User: An exposed methionine sits on a helix of my target, a carrier domain-containing protein from Bacteroidota. How does my nanobody engage that site?

Target: MDILNLIYESIDEINLDLESGKQIEKREDAILFGANSNLDSMGLVNLITIVEQKIEDITGEFISIADERAMSMEYNPFSDVSSLKKHVEMLLDENKN

Starting nanobody: QVQLQESGGGLVQPGGSLRLSCAASGSISRDFMMGWYRQPPGKQREWVATILGEVYTIYADSVKGRFAISRDNAKNTVYLQMNDLKPEDTAVYYCNADVGGYWSWGQGTQVTVSS

Modelled complex:
Amino acid sequence: MDILNLIYESIDEINLDLESGKQIEKREDAILFGANSNLDSMGLVNLITIVEQKIEDITGEFISIADERAMSMEYNPFSDVSSLKKHVEMLLDENKN
Amino acid sequence: QVQLQESGGGLVQPGGSLRLSCAASGSISRDFMMGWYRQPPGKQREWVATILGEVYTIYADSVKGRFAISRDNAKNTVYLQMNDLKPEDTAVYYCNADVGGYWSWGQGTQVTVSS
């Protein structure tokens, strides 16, 4: 499973509803949440939901990525694409066991 | 830049209620992710609840149905209403906010549920 491409496909879906000047860039350092992001709180929730749906479509198992573990990290895993990718990779590795 | 101050902690009997407040100083965006955490005696800090904007709330299983997080953007304040308190809820409670991709933490307020 290519997690980075899965995240980029999720961004494509979010971008369908955004104006061209406010679309999220498909880059590892793209900001997803925070002062410099074009996403508001609901936009971030929608992105997370789409990512969860795509993972379930591929694996057949639902894995929540906005869970107690994500909320216990010192760094916000939802701040940029790279951080989100690493968080999802960690969750999928643990779920294989 | 953003400073967080908790208040409302105290001593309460089991079954009682408390409402914690977390006032933020400085400019707070309407879109800050804010939350509550707690550190029980001798244990690691654990997540309690998170609010995104004013309406999207997420709770730890141990507090779901008993605690309610809310936010008043006009006062730059987040609240934690704690009901049906149990001795296991005894902890120092911290609020936090996501500021620029990093968590900013308050000083903490002690909640003690007497046994």

Model: Numbering each chain sequentially, that methionine is M71, and binder framework residues Y37 and W47 rest against it. CDR1 and CDR2 meet the target around S41 and V45, while CDR3 follows its M73 to N76 loop. All structures and outcomes here are model predictions, plausible but untested.

User: I'm deciding whether to order D31G+D98K. Does it bind better or worse than the start?

Model: Worse, by prediction. Binder D31 in CDR1 hydrogen-bonds to target S41, and D98 in CDR3 to target N76. With both carboxylates gone, the model finds no reliable binding arrangement, and either mutation could be responsible.

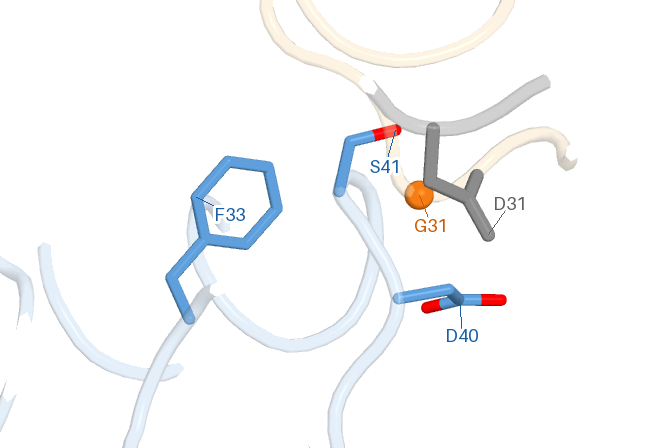
D31G beside target F33, D40 and S41, with the old side chain gray, the new orange and the target blue. These views use one predicted model apiece and draw its polar contacts as dashes; the description keeps to bonds found in a majority of the models.

User: Good or bad for binding: Y56W?

Model: Good, the model says. In CDR2, tyrosine lies against target V45, whereas tryptophan also reaches A66, and binder I58 now meets target M71. The broader ring probably covers this nonpolar patch better. It becomes the best design so far, the base for subsequent candidates.

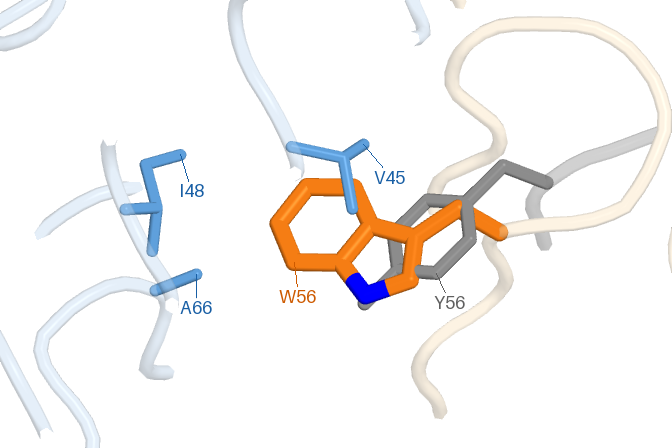
Y56W with target V45, I48 and A66.

User: Judge T50I+G101S: does binding drop?

Model: Yes, predicted binding drops sharply. Binder T50 in CDR2 sits against target M71, and G101 in CDR3 grazes target Y75, N76 and S79. The candidate has no dependable docked structure, so neither mutation can be singled out.

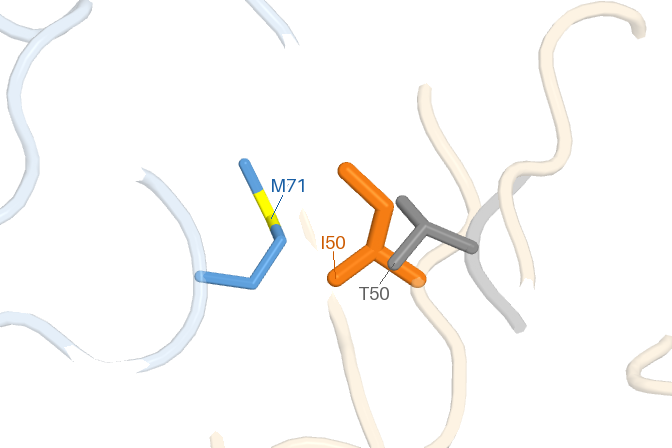
T50I with target M71.

User: Where does G53K stand relative to the best design so far?

Model: Far behind, as computed. This CDR2 glycine only brushes target S41, yet lysine leaves no credible complex. Perhaps a long side chain lacks room, or the loop needs glycine's flexibility.

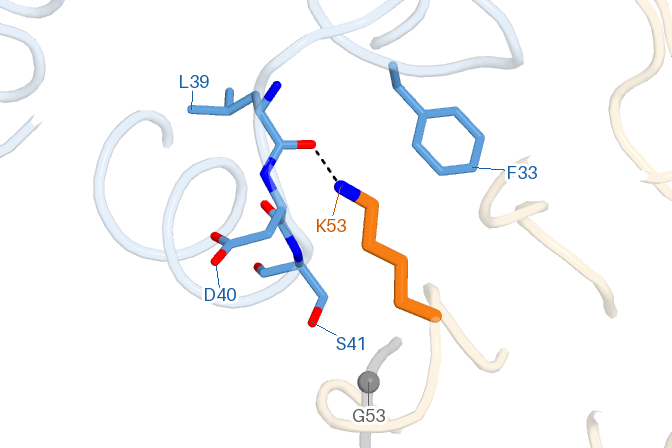
G53K with target F33, L39, D40 and S41.

User: Does S29K+F32N weaken or strengthen the association?

Model: It is predicted to strengthen it. In CDR1, S29 has no lasting contact, while lysine skims target G34 and A35. Binder residue 32 grazes target F33 before and after. Such light contacts don't explain the gain, and both mutations carry forward together.

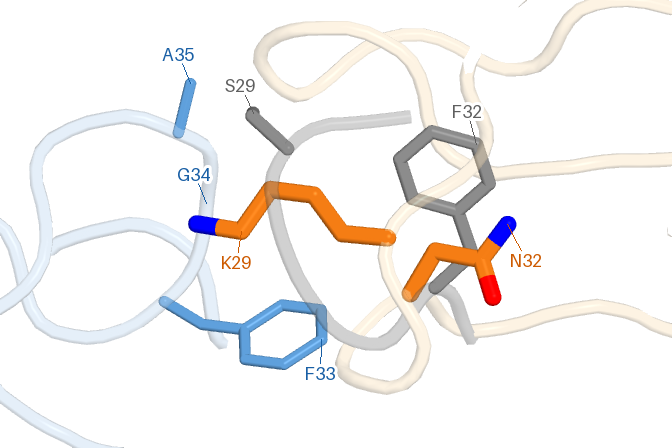
S29K+F32N with target F33, G34 and A35.

User: Does G101K hurt binding?

Model: No, it helps in the model, and it is kept. Lysine retains glycine's backbone hydrogen bond with target N76, lies along Y75 and S79, forms a salt bridge with D80 and hydrogen-bonds to S83. Binder W103 also gains contacts with target Y75. A long, positively charged side chain seems well matched to this acidic, polar edge.

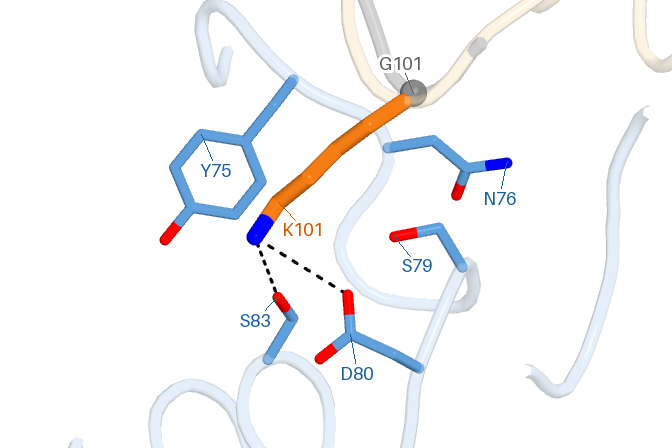
G101K with target Y75, N76, S79, D80 and S83.

User: Would L52Y bind better or worse?

Model: Much worse, by prediction. This CDR2 leucine nestles among target F33, S41, L44 and V45, and tyrosine yields no trustworthy complex. A rigid ring with a polar tip may not fit that largely nonpolar space.

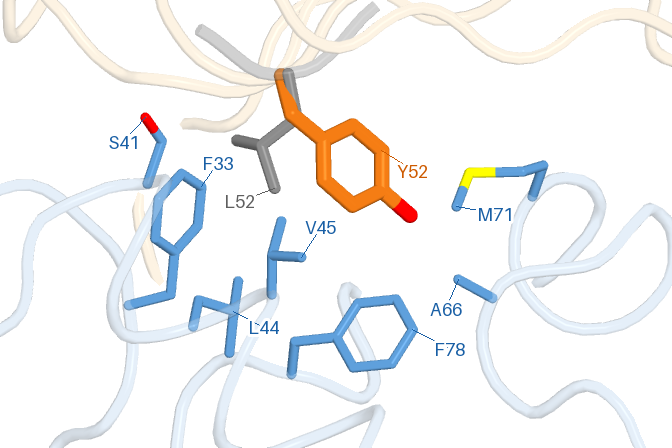
L52Y with target F33, S41, L44, V45, A66, M71 and F78.

User: Is D98P good or bad for binding?

Model: Bad, as modelled. Aspartate touches target F33 and hydrogen-bonds to N76, while proline merely rests against N76. Binder M33 and G100 pick up contacts, but K101 slips off target Y75 and S79, suggesting that proline reshapes CDR3.

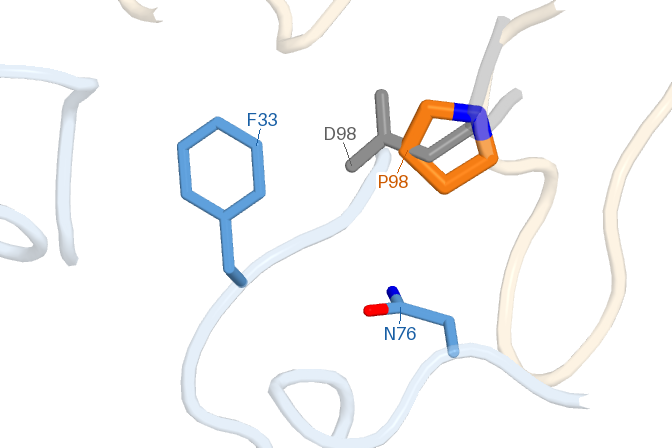
D98P with target F33 and N76.

User: Does binding drop with Y102I?

Model: Yes, it is expected to drop. The CDR3 tyrosine lies against target Y75, but isoleucine only brushes E74 and Y75, and binder K101 loses target S79. A flat ring probably supports Y75 better than a branched chain.

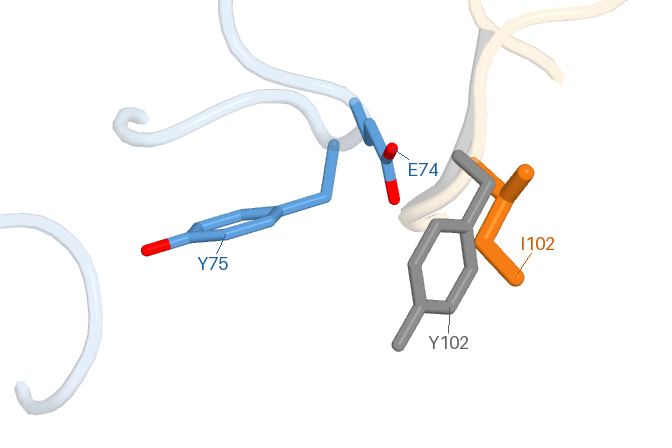
Y102I with target E74 and Y75.

User: Where does W103F stand?

Model: Far behind the best design so far, the model says. This CDR3 tryptophan covers target E74, Y75 and N76 and hydrogen-bonds with the backbone from M73 to Y75. Phenylalanine still touches Y75 and N76 but loses those bonds, and binder M33 shifts from target M71 to F78. Tryptophan's size and ring NH both likely matter.

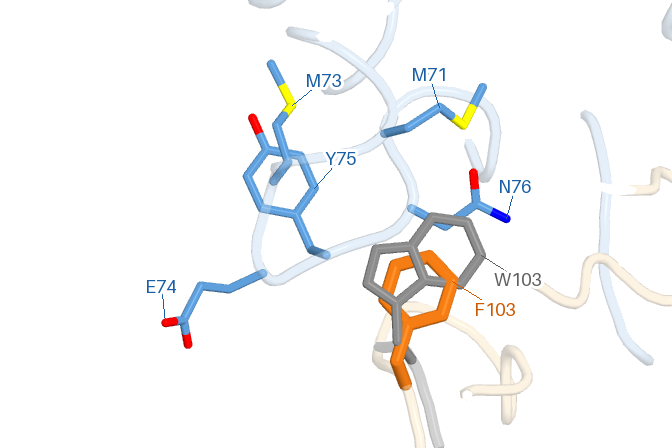
W103F with target M71, M73, E74, Y75 and N76.

User: Does M33F weaken or strengthen the association?

Model: It strengthens the predicted association, so it carries forward. In CDR1, methionine touches target M71, whereas phenylalanine settles among the target's F33, L44, N76 and F78. Filling this partly aromatic hollow apparently outweighs binder D98 losing its packing against N76.

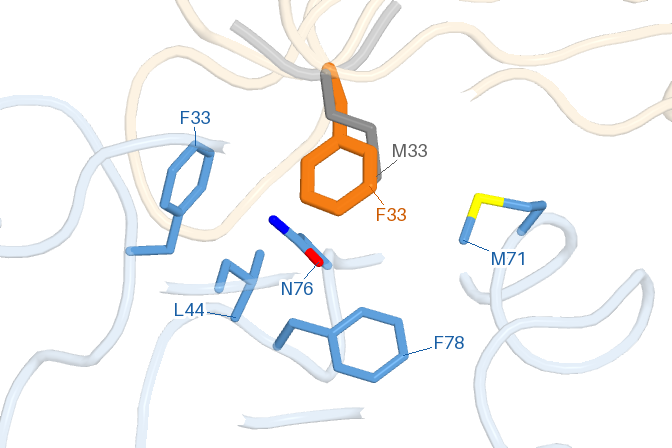
Binder M33F with target F33, L44, M71, N76 and F78.

User: Does D31N+W103Y hurt binding?

Model: Yes, it hurts computed binding badly. Binder D31 hydrogen-bonds to the side chain and backbone of target S41, and W103 to the backbone of target M73 and Y75. Altering both anchors leaves no convincing complex, and this candidate cannot separate their effects.

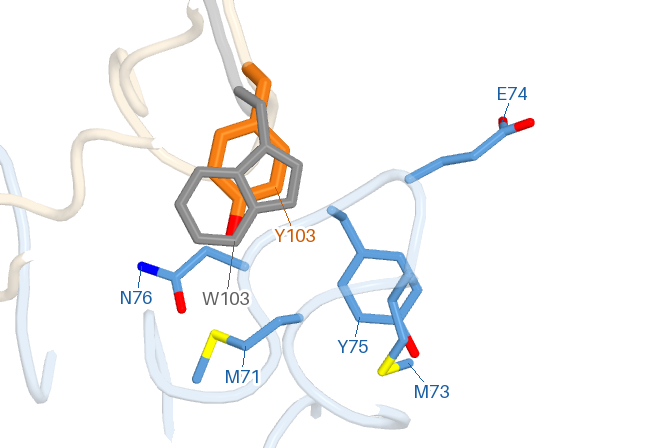
W103Y with target M71, M73, E74, Y75 and N76.

User: Should I expect better or worse binding from binder F33G?

Model: Expect much worse. Glycine removes the ring that contacts target F33, L44, N76 and F78, and no reliable arrangement emerges. The hollow is presumably left empty.

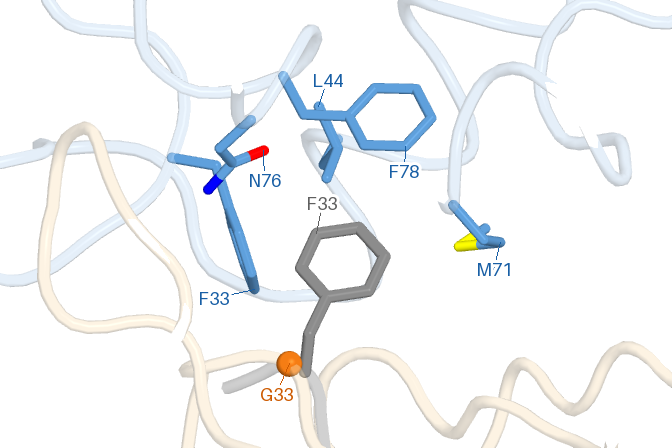
Binder F33G with target F33, L44, M71, N76 and F78.

User: Good or bad for binding: D31N alone?

Model: Bad, by prediction. Asparagine touches target F33 and S41 but loses aspartate's hydrogen bonds to S41, which seem worth more than relief from the like charge of target D40. The loss is smaller than with D31N+W103Y, suggesting that W103Y adds harm there.

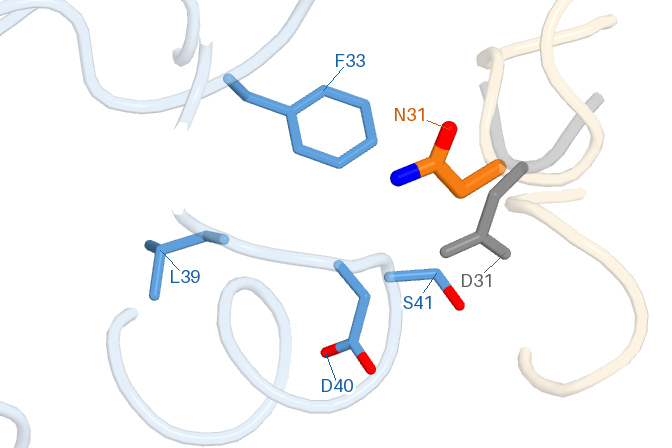
D31N with target F33, L39, D40 and S41.

User: Judge L52F: does binding drop?

Model: Yes, modelled binding drops. Leucine here touches target F33 and S41. Phenylalanine adds L44 and V45, and binder F33 gains target M71, so the contacts don't explain the loss. Together with L52Y, it suggests that rings fit this position poorly.

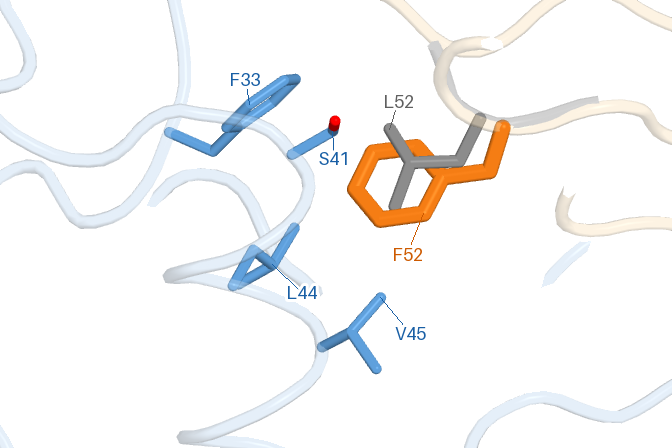
L52F with target F33, S41, L44 and V45.

User: Where does Y102W stand against the best design so far?

Model: About level in the predictions, so tyrosine stays. Either ring lies against target Y75, consistent with a preference for aromatics here. Binder D98 loses its hydrogen bond to target N76 with no evident net cost.

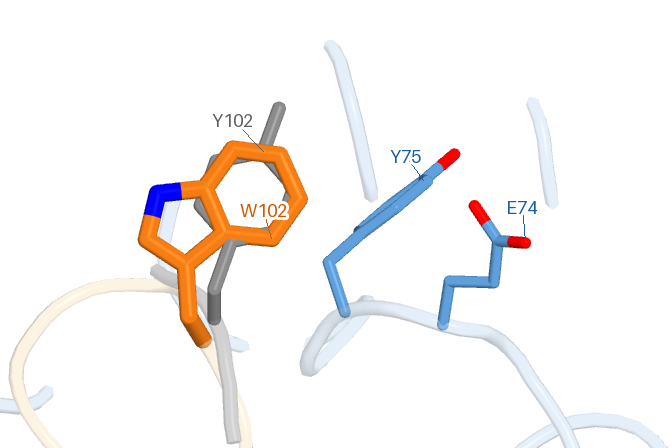
Y102W with target E74 and Y75.

User: Does D98W+K101H weaken or strengthen the association?

Model: It is predicted to weaken it greatly. Tryptophan trades the hydrogen bond to target N76 for packing against Y75 and N76. Histidine holds no steady contact, forfeiting lysine's links to target N76, D80 and S83, and binder Y102 and W103 both lose target Y75. CDR3 seems dislodged, through either mutation or both.

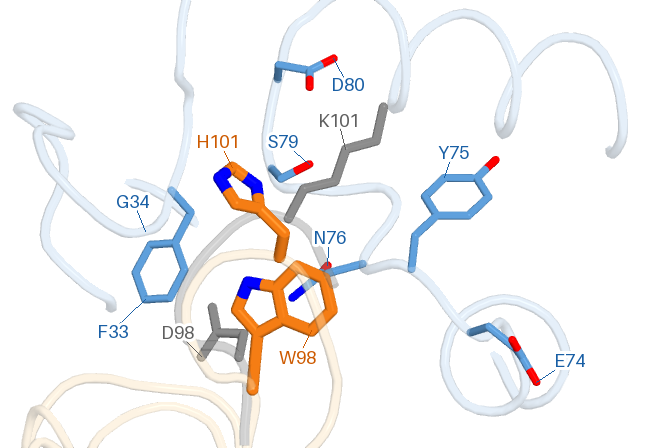
D98W+K101H with target F33, G34, E74, Y75, N76, S79 and D80.

User: Does I58F hurt binding?

Model: Yes, according to the model. Both side chains at this CDR2 position touch target M71, so the contacts offer no explanation. The ring may simply be too bulky.

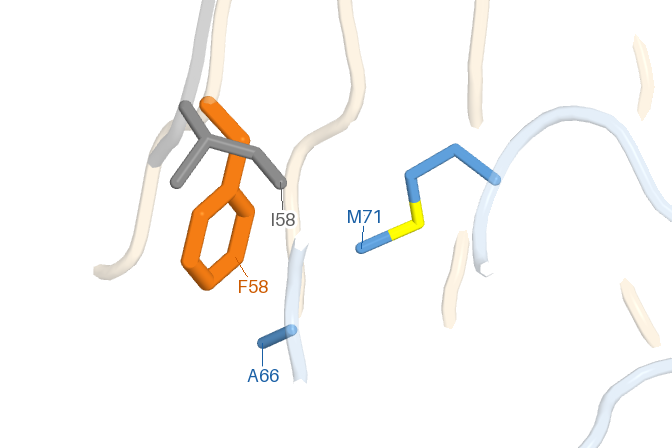
I58F with target A66 and M71.

User: Which design is best overall, and what does this target want?

Model: The best combines S29K+F32N+M33F+Y56W+G101K. It is predicted to bind far better than the start, with moderate confidence in its interface.

Final nanobody: QVQLQESGGGLVQPGGSLRLSCAASGSIKRDNFMGWYRQPPGKQREWVATILGEVWTIYADSVKGRFAISRDNAKNTVYLQMNDLKPEDTAVYYCNADVGKYWSWGQGTQVTVSS

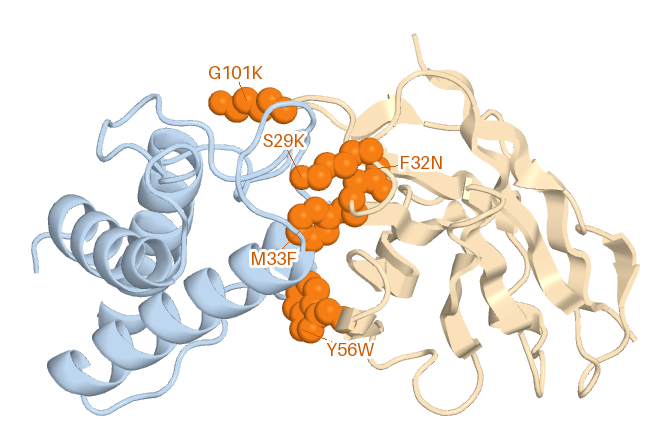
The final complex, with the target pale blue, the binder pale orange and side chains that differ from the start as orange spheres.

The predictions favor aromatic side chains in particular places: binder F33 in the hollow by target L44 and F78, W56 over target V45 and A66, and tyrosine or tryptophan at binder 102 against target Y75. Binder Y37, W47, T50 and I58 surround target M71, though the first two are never varied.

For polar anchors, they favor binder D31 at target S41, W103 along the target's M73 to Y75 backbone, and K101 reaching target D80 and S83. Binder K29, which arrives together with N32, ends up hydrogen-bonding to the backbone of target L39.

They disfavor rings at binder 52 and 58, where leucine and isoleucine do better, along with lysine at 53 and proline at 98. They also weigh against neutralizing binder D31 or shrinking binder F33 or W103.